Researcher: The starting design is a nanobody against a cytoplasmic protein from the Bacteroidota/Chlorobiota group. How does it sit?

Target, possibly one domain of the protein: MDKQILIDLVTKRMPFGKYKGKLLCDIPEHYLVWMHGQGFPEGKLGMWLHTLYEIRLNGLEDILRELRRNY

Starting nanobody: QVQLVESGGGLVQPGGSLRLSCAASGFTSLLFYLATLGWFRQAPGQGLEAVAAIQGLLDSIYYADSVKGRFTISRDNSKNTLYLQMNSLRAEDTAVYYCAASNGTDLTNASYYKYWGQGTLVTVSS

Modelled complex:
Amino acid sequence: MDKQILIDLVTKRMPFGKYKGKLLCDIPEHYLVWMHGQGFPEGKLGMWLHTLYEIRLNGLEDILRELRRNY
Amino acid sequence: QVQLVESGGGLVQPGGSLRLSCAASGFTSLLFYLATLGWFRQAPGQGLEAVAAIQGLLDSIYYADSVKGRFTISRDNSKNTLYLQMNSLRAEDTAVYYCAASNGTDLTNASYYKYWGQGTLVTVSS
Repeated sequence: MDKQILIDLVTKRMPFGKYKGKLLCDIPEHYLVWMHGQGFPEGKLGMWLHTLYEIRLNGLEDILRELRRNY
Repeated sequence: QVQLVESGGGLVQPGGSLRLSCAASGFTSLLFYLATLGWFRQAPGQGLEAVAAIQGLLDSIYYADSVKGRFTISRDNSKNTLYLQMNSLRAEDTAVYYCAASNGTDLTNASYYKYWGQGTLVTVSS
């Protein structure tokens, strides 16, 4: 796991759709579940959203929130 | 199925050394990479004491005052294994040592640790 991917989750913003402009880490779980069912986008955005989905499934959001405080 | 299995315990003389290992299986690569990982110990008739803990993503490490300078926590993410190097062992280090994992950020509160090993006995005696 590249730590830069996790830093991107707390610094990069959704580029389109219902949550355009929202930090990736702030996208609601229900939206990630829906995207998982439809298929994540290709490329970096899809990788970031899939990683975030896995973080939510494993209950790791508190660690991600604490990482965010450093950026 | 997440499992933690400790090894490396045994009988050692005061001043000796032991290296404990904790093999994690059934963890997703993400869970082990991000988890808070800790060593706890329990001497007979005593409560659990946090000995050392590590949160590698946040670069946070905890050591109990009684073990600072003597014990070193480390991990190998390629093997999903947590270690405790115990040097300059004393009689008061005698305990069952438990490996534990948490998905939170607290290093020392045992109630936040969700996954626990069965423990390995360390006896420090002449």

Modeller: These structures and outcomes are all predictions, and experiments might show otherwise. Numbering runs sequentially along each chain, without an antibody scheme.

The nanobody covers a mostly helical surface. In CDR1, Leu30 lies against target Glu54 and Ile55, Leu31 against target Leu60, Tyr33 against target Met1 and Leu6, and Leu34 against target Ile55 and Leu60.

In CDR2, Gln55 meets target Ile63. Leu57 sits among target Lys3, Leu6, Ile63 and Leu67, with a backbone hydrogen bond to that lysine, which also forms a salt bridge with binder Asp59. Leu58 rests on target Glu66 and Leu67. In CDR3, Asn103 hydrogen-bonds to the backbone of target Gly59, and Thr105 touches target Ile63 and Glu66.

Researcher: What happens with Leu30 to Arg in CDR1?

Modeller: It ranks lower than the start, which remains the incumbent, the best design so far. A long, charged side chain replaces the leucine beside target Glu54 and Ile55. The variant cannot be placed reliably, so lost hydrophobic contact is only a possible cause.

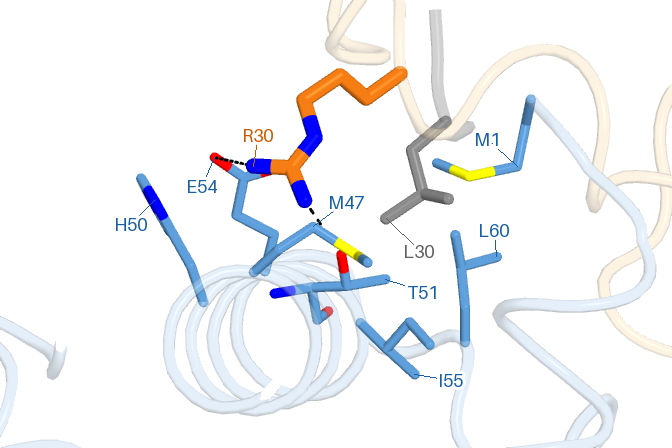
Leu30 to Arg near target Glu54 and Ile55, with the old side chain gray, the new one orange and target residues blue. These views use one predicted model apiece and draw its polar contacts as dashes; some don't hold up in repeat predictions, and the text doesn't count them.

Researcher: And Leu58 to Lys in CDR2?

Modeller: It ranks about level, so the incumbent stays. Lysine forms a salt bridge with target Glu66 but gives up target Leu67. Elsewhere, binder Leu34 trades target Ile55 for Ile63, Tyr33 loses target Leu6, and Leu57 loses its packing against target Lys3. The gains and losses may cancel.

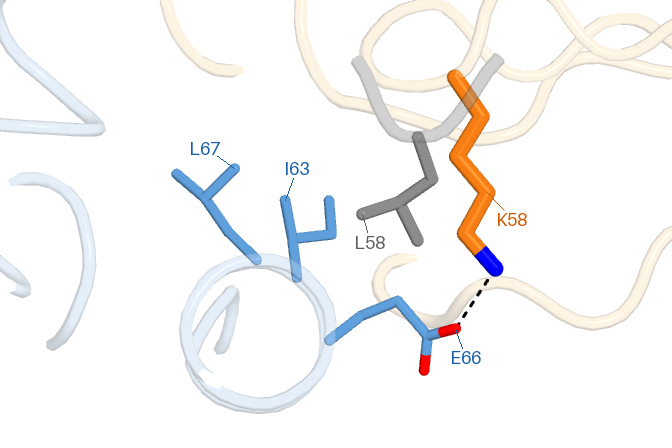
Leu58 to Lys beside target Ile63, Glu66 and Leu67.

Researcher: How about Leu30 to Asp with Gly104 to Arg?

Modeller: The pair ranks lower. Aspartate would bring a negative charge near target Glu54, while arginine adds bulk in CDR3 where glycine only grazes target Ile63. Either could hurt, but there is no dependable structure to inspect.

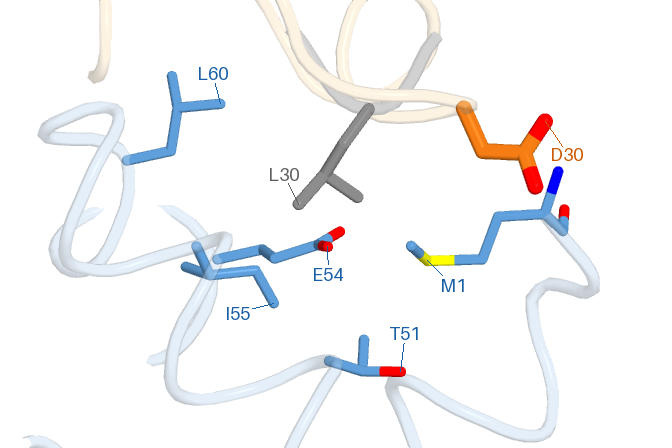
Leu30 to Asp near target Thr51, Glu54 and Ile55.

Researcher: What if Leu30 to Arg comes with Leu57 to Val?

Modeller: That ranks about the same as the incumbent and is not kept. Arg30 leaves target Ile55, touches target Met1 and forms a salt bridge with target Glu54. Val57 retains the backbone bond to target Lys3 and contact with target Leu6 and Ile63, while binder Tyr33 loses its contacts and Asn103 its hydrogen bond. Since Arg30 alone ranks lower, valine appears to offset its cost.

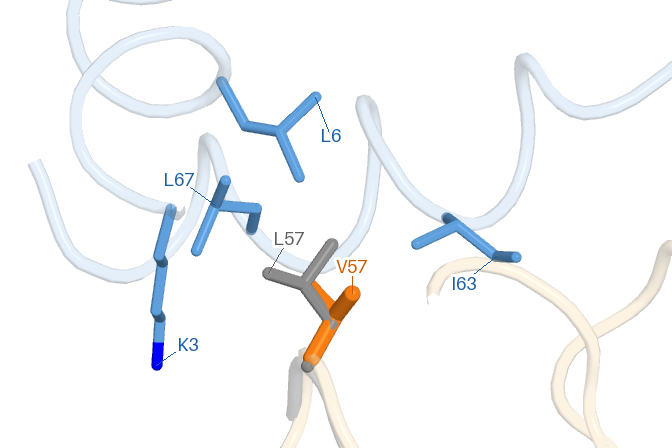
Leu57 to Val among target Lys3, Leu6, Ile63 and Leu67.

Researcher: What about Leu57 to Pro with Leu58 to Lys?

Modeller: This trial ranks lower, and its placement is uncertain. Lys58 alone is roughly neutral, so suspicion falls on proline. Its ring restricts the backbone and removes the amide hydrogen, which could disturb the bond to target Lys3.

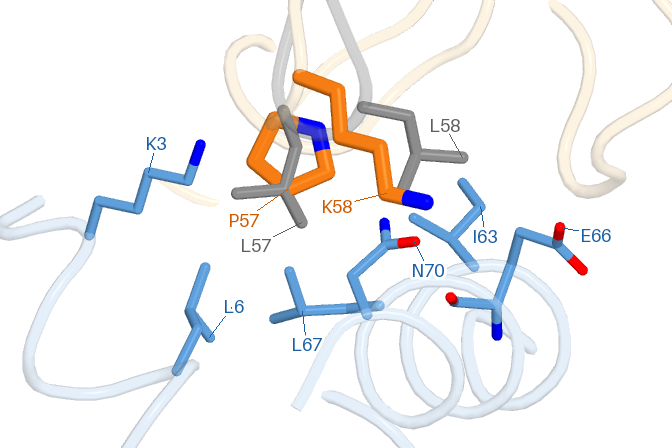
Leu57 to Pro and Leu58 to Lys, laid onto the earlier design's pose near target Lys3, Leu6, Glu66 and Leu67.

Researcher: And Asp59 to Tyr with Asn103 to Ser?

Modeller: Together they rank lower. Tyrosine lacks the charge that pairs with target Lys3, and serine may be too short to reach the backbone of target Gly59. No trustworthy arrangement emerges, and the blame cannot be divided.

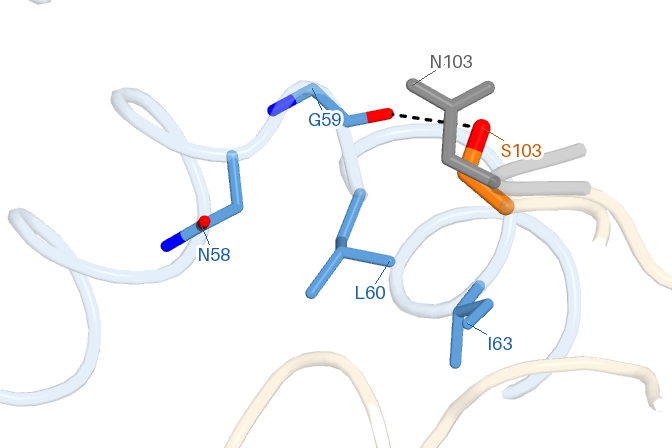
Asn103 to Ser near target Asn58, Gly59 and Leu60.

Researcher: How does Leu57 to Asp fare?

Modeller: It ranks lower. The new contacts are uncertain, but the leucine sits against target Leu6, Ile63 and Leu67. Burying a carboxylate among those nonpolar side chains would probably be costly, even with target Lys3 nearby.

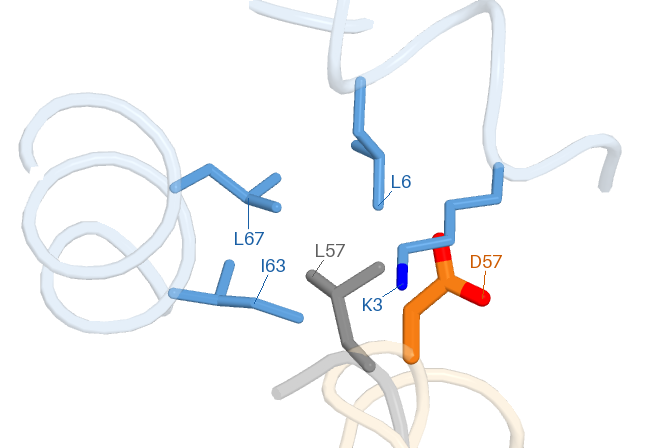
Leu57 to Asp among target Lys3, Leu6, Ile63 and Leu67.

Researcher: What does Leu30 to Phe do?

Modeller: The design ranks lower and has no reliable placement. Phenylalanine is hydrophobic like leucine, so that property alone seems insufficient beside target Glu54 and Ile55. A rigid ring may be the wrong shape there.

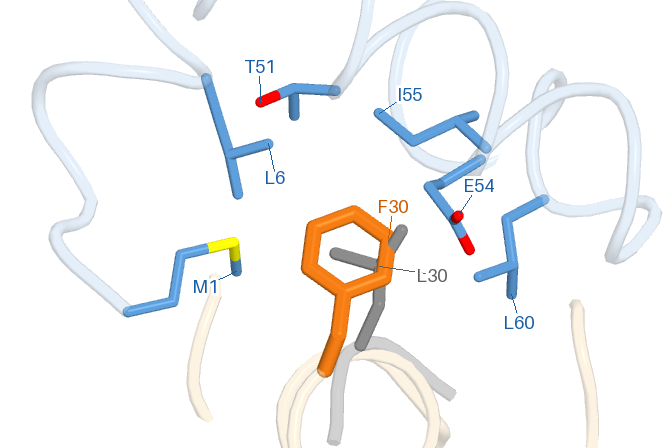
Leu30 to Phe near target Met1, Glu54 and Ile55.

Researcher: And Leu57 to Val on its own?

Modeller: It ranks far higher and becomes the incumbent. Valine keeps the backbone bond to target Lys3 and the contacts with target Leu6, Ile63 and Leu67, though it no longer presses against the lysine. Binder Leu34 also gains target Ile63. The shorter, beta-branched side chain may let the loops seat better, although such modest contact changes do not fully explain so large a gain.

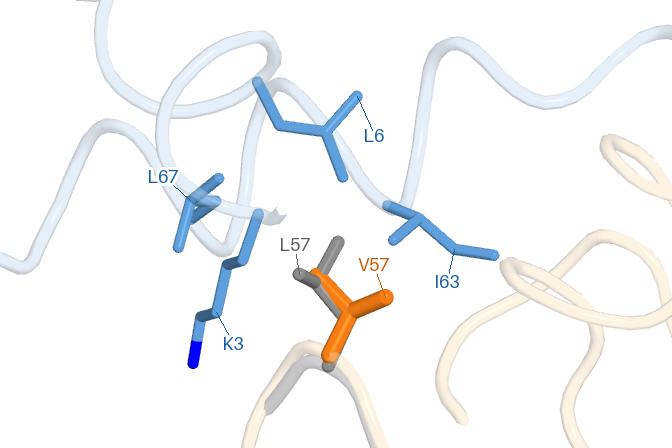
Leu57 to Val among target Lys3, Leu6, Ile63 and Leu67.

Researcher: With Val57 carried forward, what about Tyr33 to Leu?

Modeller: That ranks lower. The CDR1 tyrosine spans target Met1 and Leu6, whereas leucine reaches only Met1. The ring's reach seems useful here.

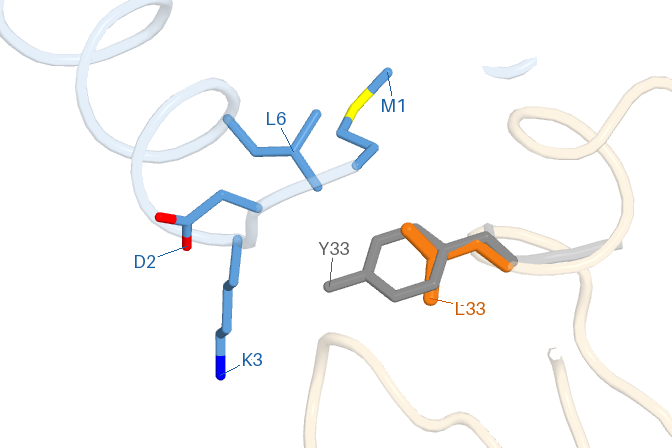
Tyr33 to Leu near target Met1, Lys3 and Leu6.

Researcher: And Tyr33 to Glu with Leu58 to Tyr?

Modeller: The combination ranks lower, despite new hydrogen bonds. Glu33 bonds to the backbone of target Met1, Tyr58 to the backbone of target Ile63 and Leu67, and binder Thr28 to target Asn58. However, position 33 again loses target Leu6, and binder Leu34 exchanges target Ile55 and Ile63 for Met1. Polar groups must shed water to pair up, so the added bonds may not repay the lost hydrophobic packing.

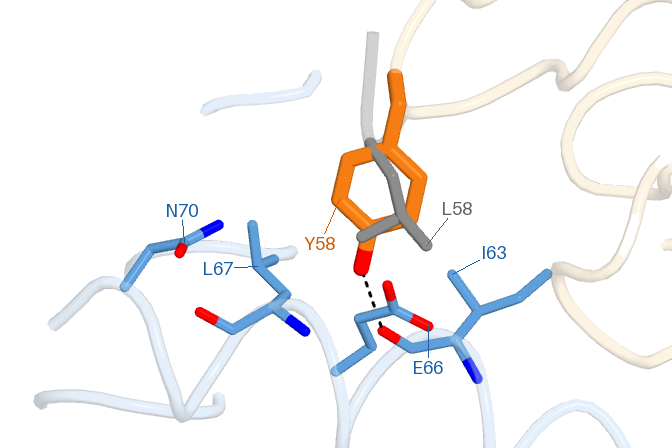
Leu58 to Tyr beside target Ile63, Glu66, Leu67 and Asn70.

Researcher: How does Leu58 to Phe compare?

Modeller: It ranks lower than the incumbent. The ring keeps target Glu66 and Leu67 and adds Ile63, but binder Leu34 loses that same isoleucine. Tyr33 also loses target Leu6, and Asp59 its salt bridge to target Lys3. Extra bulk appears to gain local contact at the expense of the wider interface.

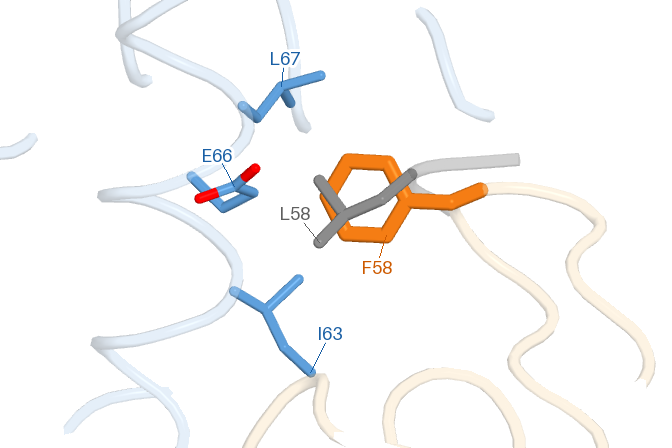
Leu58 to Phe beside target Ile63, Glu66 and Leu67.

Researcher: What about Ala35 to Lys with Thr105 to Val?

Modeller: This pair ranks higher, and both replacements join the incumbent. In CDR1, Ala35 only brushes target Ile63, and Lys35 only brushes target Leu60. In CDR3, the previous incumbent's Thr105 meets target Asp62, Ile63 and Glu66, and valine keeps the latter two. Binder Leu30 also shifts from target Glu54 and Ile55 to Thr51. Exchanging a hydroxyl for a methyl may suit the surface around target Ile63, but neither replacement can be credited separately.

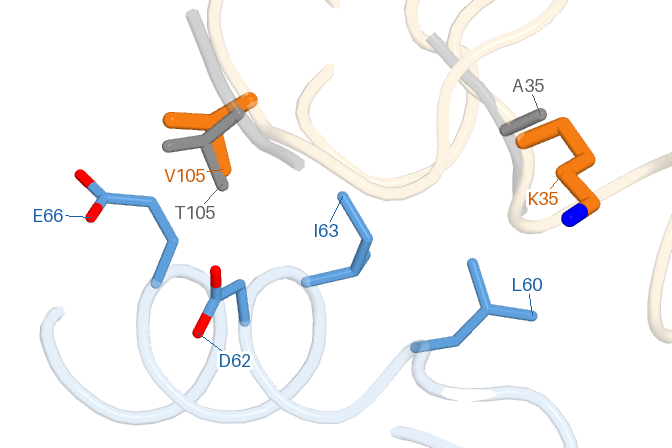
Thr105 to Val and Ala35 to Lys, with target Leu60, Asp62, Ile63 and Glu66.

Researcher: And Thr36 to Ile with Leu58 to Pro?

Modeller: That ranks far lower, with no credible placement. Thr36 in CDR1 has only a glancing contact with target Ile63, while Leu58 lies against target Glu66 and Leu67. Proline could remove that packing and distort CDR2, but the isoleucine could also be responsible.

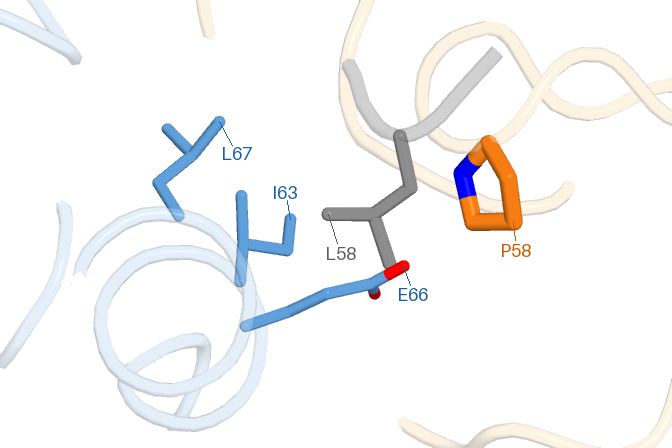
Leu58 to Pro beside target Ile63, Glu66 and Leu67.

Researcher: What comes of Leu31 to Ile?

Modeller: It ranks higher and is carried forward. In the previous incumbent, Leu31 touches just target Asn58, whereas isoleucine reaches target Leu60 too. Binder Leu30 regains target Glu54, and Asn103 recovers its hydrogen bond to the backbone of target Gly59. Moving the branch point without changing size may give a closer fit against this stretch.

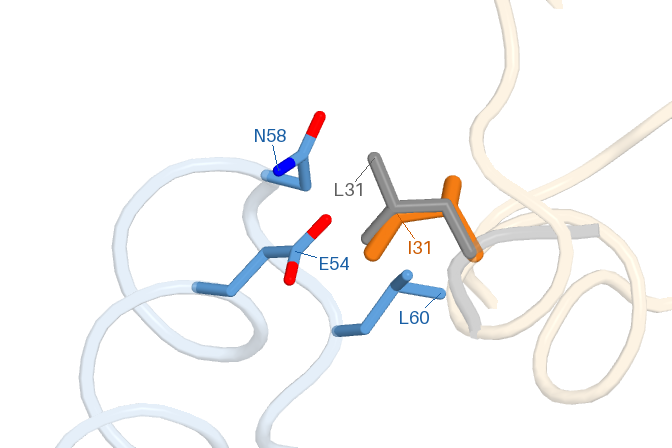
Leu31 to Ile near target Glu54, Asn58 and Leu60.

Researcher: How about Gly56 to Trp with Asp59 to Tyr?

Modeller: These CDR2 replacements rank lower. Neither glycine nor tryptophan at 56 makes lasting contact with the target. Tyr59 lies against target Lys3 and hydrogen-bonds to it, but the salt bridge is gone, as is a contact that the incumbent's Tyr33 makes with that lysine. The cost could come from the lost charge pairing, the loss of glycine's flexibility, or both.

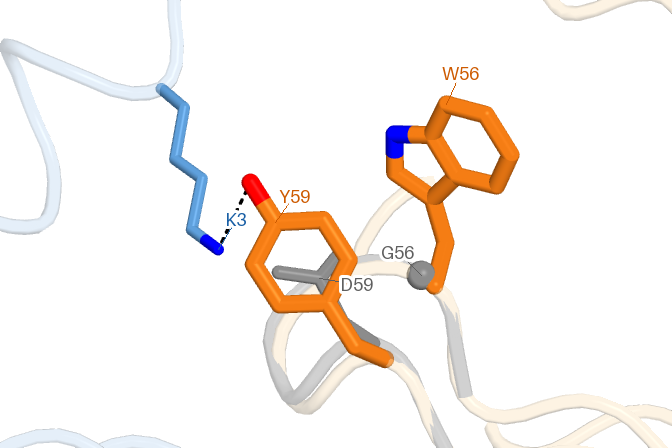
Asp59 to Tyr and Gly56 to Trp, with target Lys3.

Researcher: And Asn103 to Met in CDR3?

Modeller: It ranks far lower. The incumbent's asparagine hydrogen-bonds to the backbone of target Asn58 and Gly59 and nestles against target Gly59 and Leu60. Methionine retains only the Leu60 contact. Without an amide, it probably leaves those backbone groups short of a polar partner.

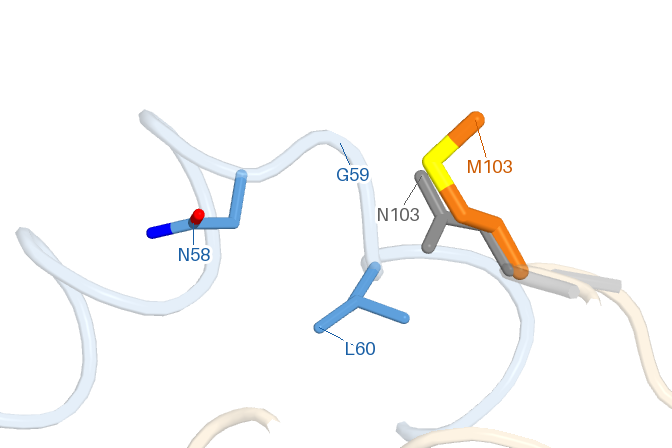
Asn103 to Met near target Asn58, Gly59 and Leu60.

Researcher: What does Thr36 to Ile do alone?

Modeller: It ranks far lower, so this replacement is damaging even without Pro58. Threonine scarcely reaches target Ile63, and isoleucine has no consistent target contact, so the contacts do not explain the drop. An effect on the shape of CDR1 is one possibility.

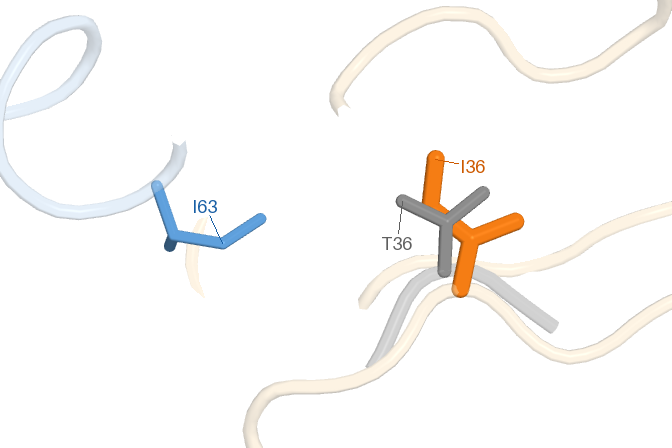
Thr36 to Ile, with target Ile63.

Researcher: Which design is best overall?

Modeller: The one carrying Leu31 to Ile, Ala35 to Lys, Leu57 to Val and Thr105 to Val. It ranks far higher than the start, and its interface is predicted with confidence.

Final nanobody: QVQLVESGGGLVQPGGSLRLSCAASGFTSLIFYLKTLGWFRQAPGQGLEAVAAIQGVLDSIYYADSVKGRFTISRDNSKNTLYLQMNSLRAEDTAVYYCAASNGVDLTNASYYKYWGQGTLVTVSS

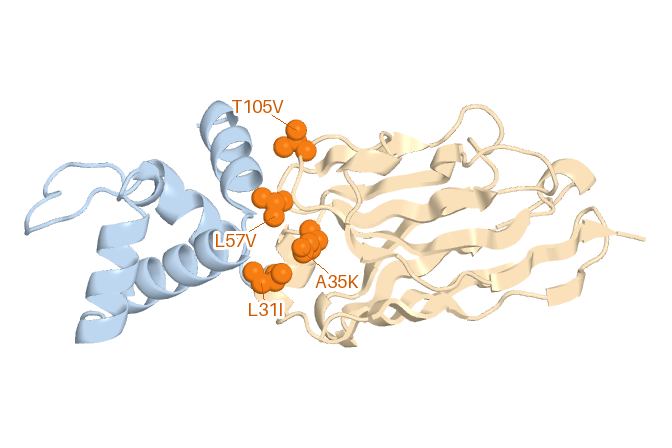
The whole final complex, with the target pale blue, the binder pale orange and side chains that differ from the start as orange spheres.

Researcher: What does this target want from a binder?

Modeller: The predictions favor closely fitted nonpolar side chains over target Leu6, Ile55, Leu60, Ile63 and Leu67. On the binder, that means valine at 57, isoleucine at 31 and tyrosine's reach at 33, with Leu34 spanning much of the patch and leucines at 30 and 58 along its edges. Lys35 and Val105 are supported only as a pair, with Val105 ending up against target Glu66.

They also favor specific polar partners: binder Asn103 for the backbone of target Asn58 and Gly59, and the backbone at binder position 57 for target Lys3. Binder Asp59 probably helps through its salt bridge to that lysine, though it is only ever replaced alongside another residue.

On the binder, they disfavor charge or a bulky ring at 30, aspartate and probably proline at 57, phenylalanine at 58, methionine at 103 and isoleucine at 36. An added hydrogen bond or salt bridge does not by itself improve predicted binding, particularly when packing is lost elsewhere.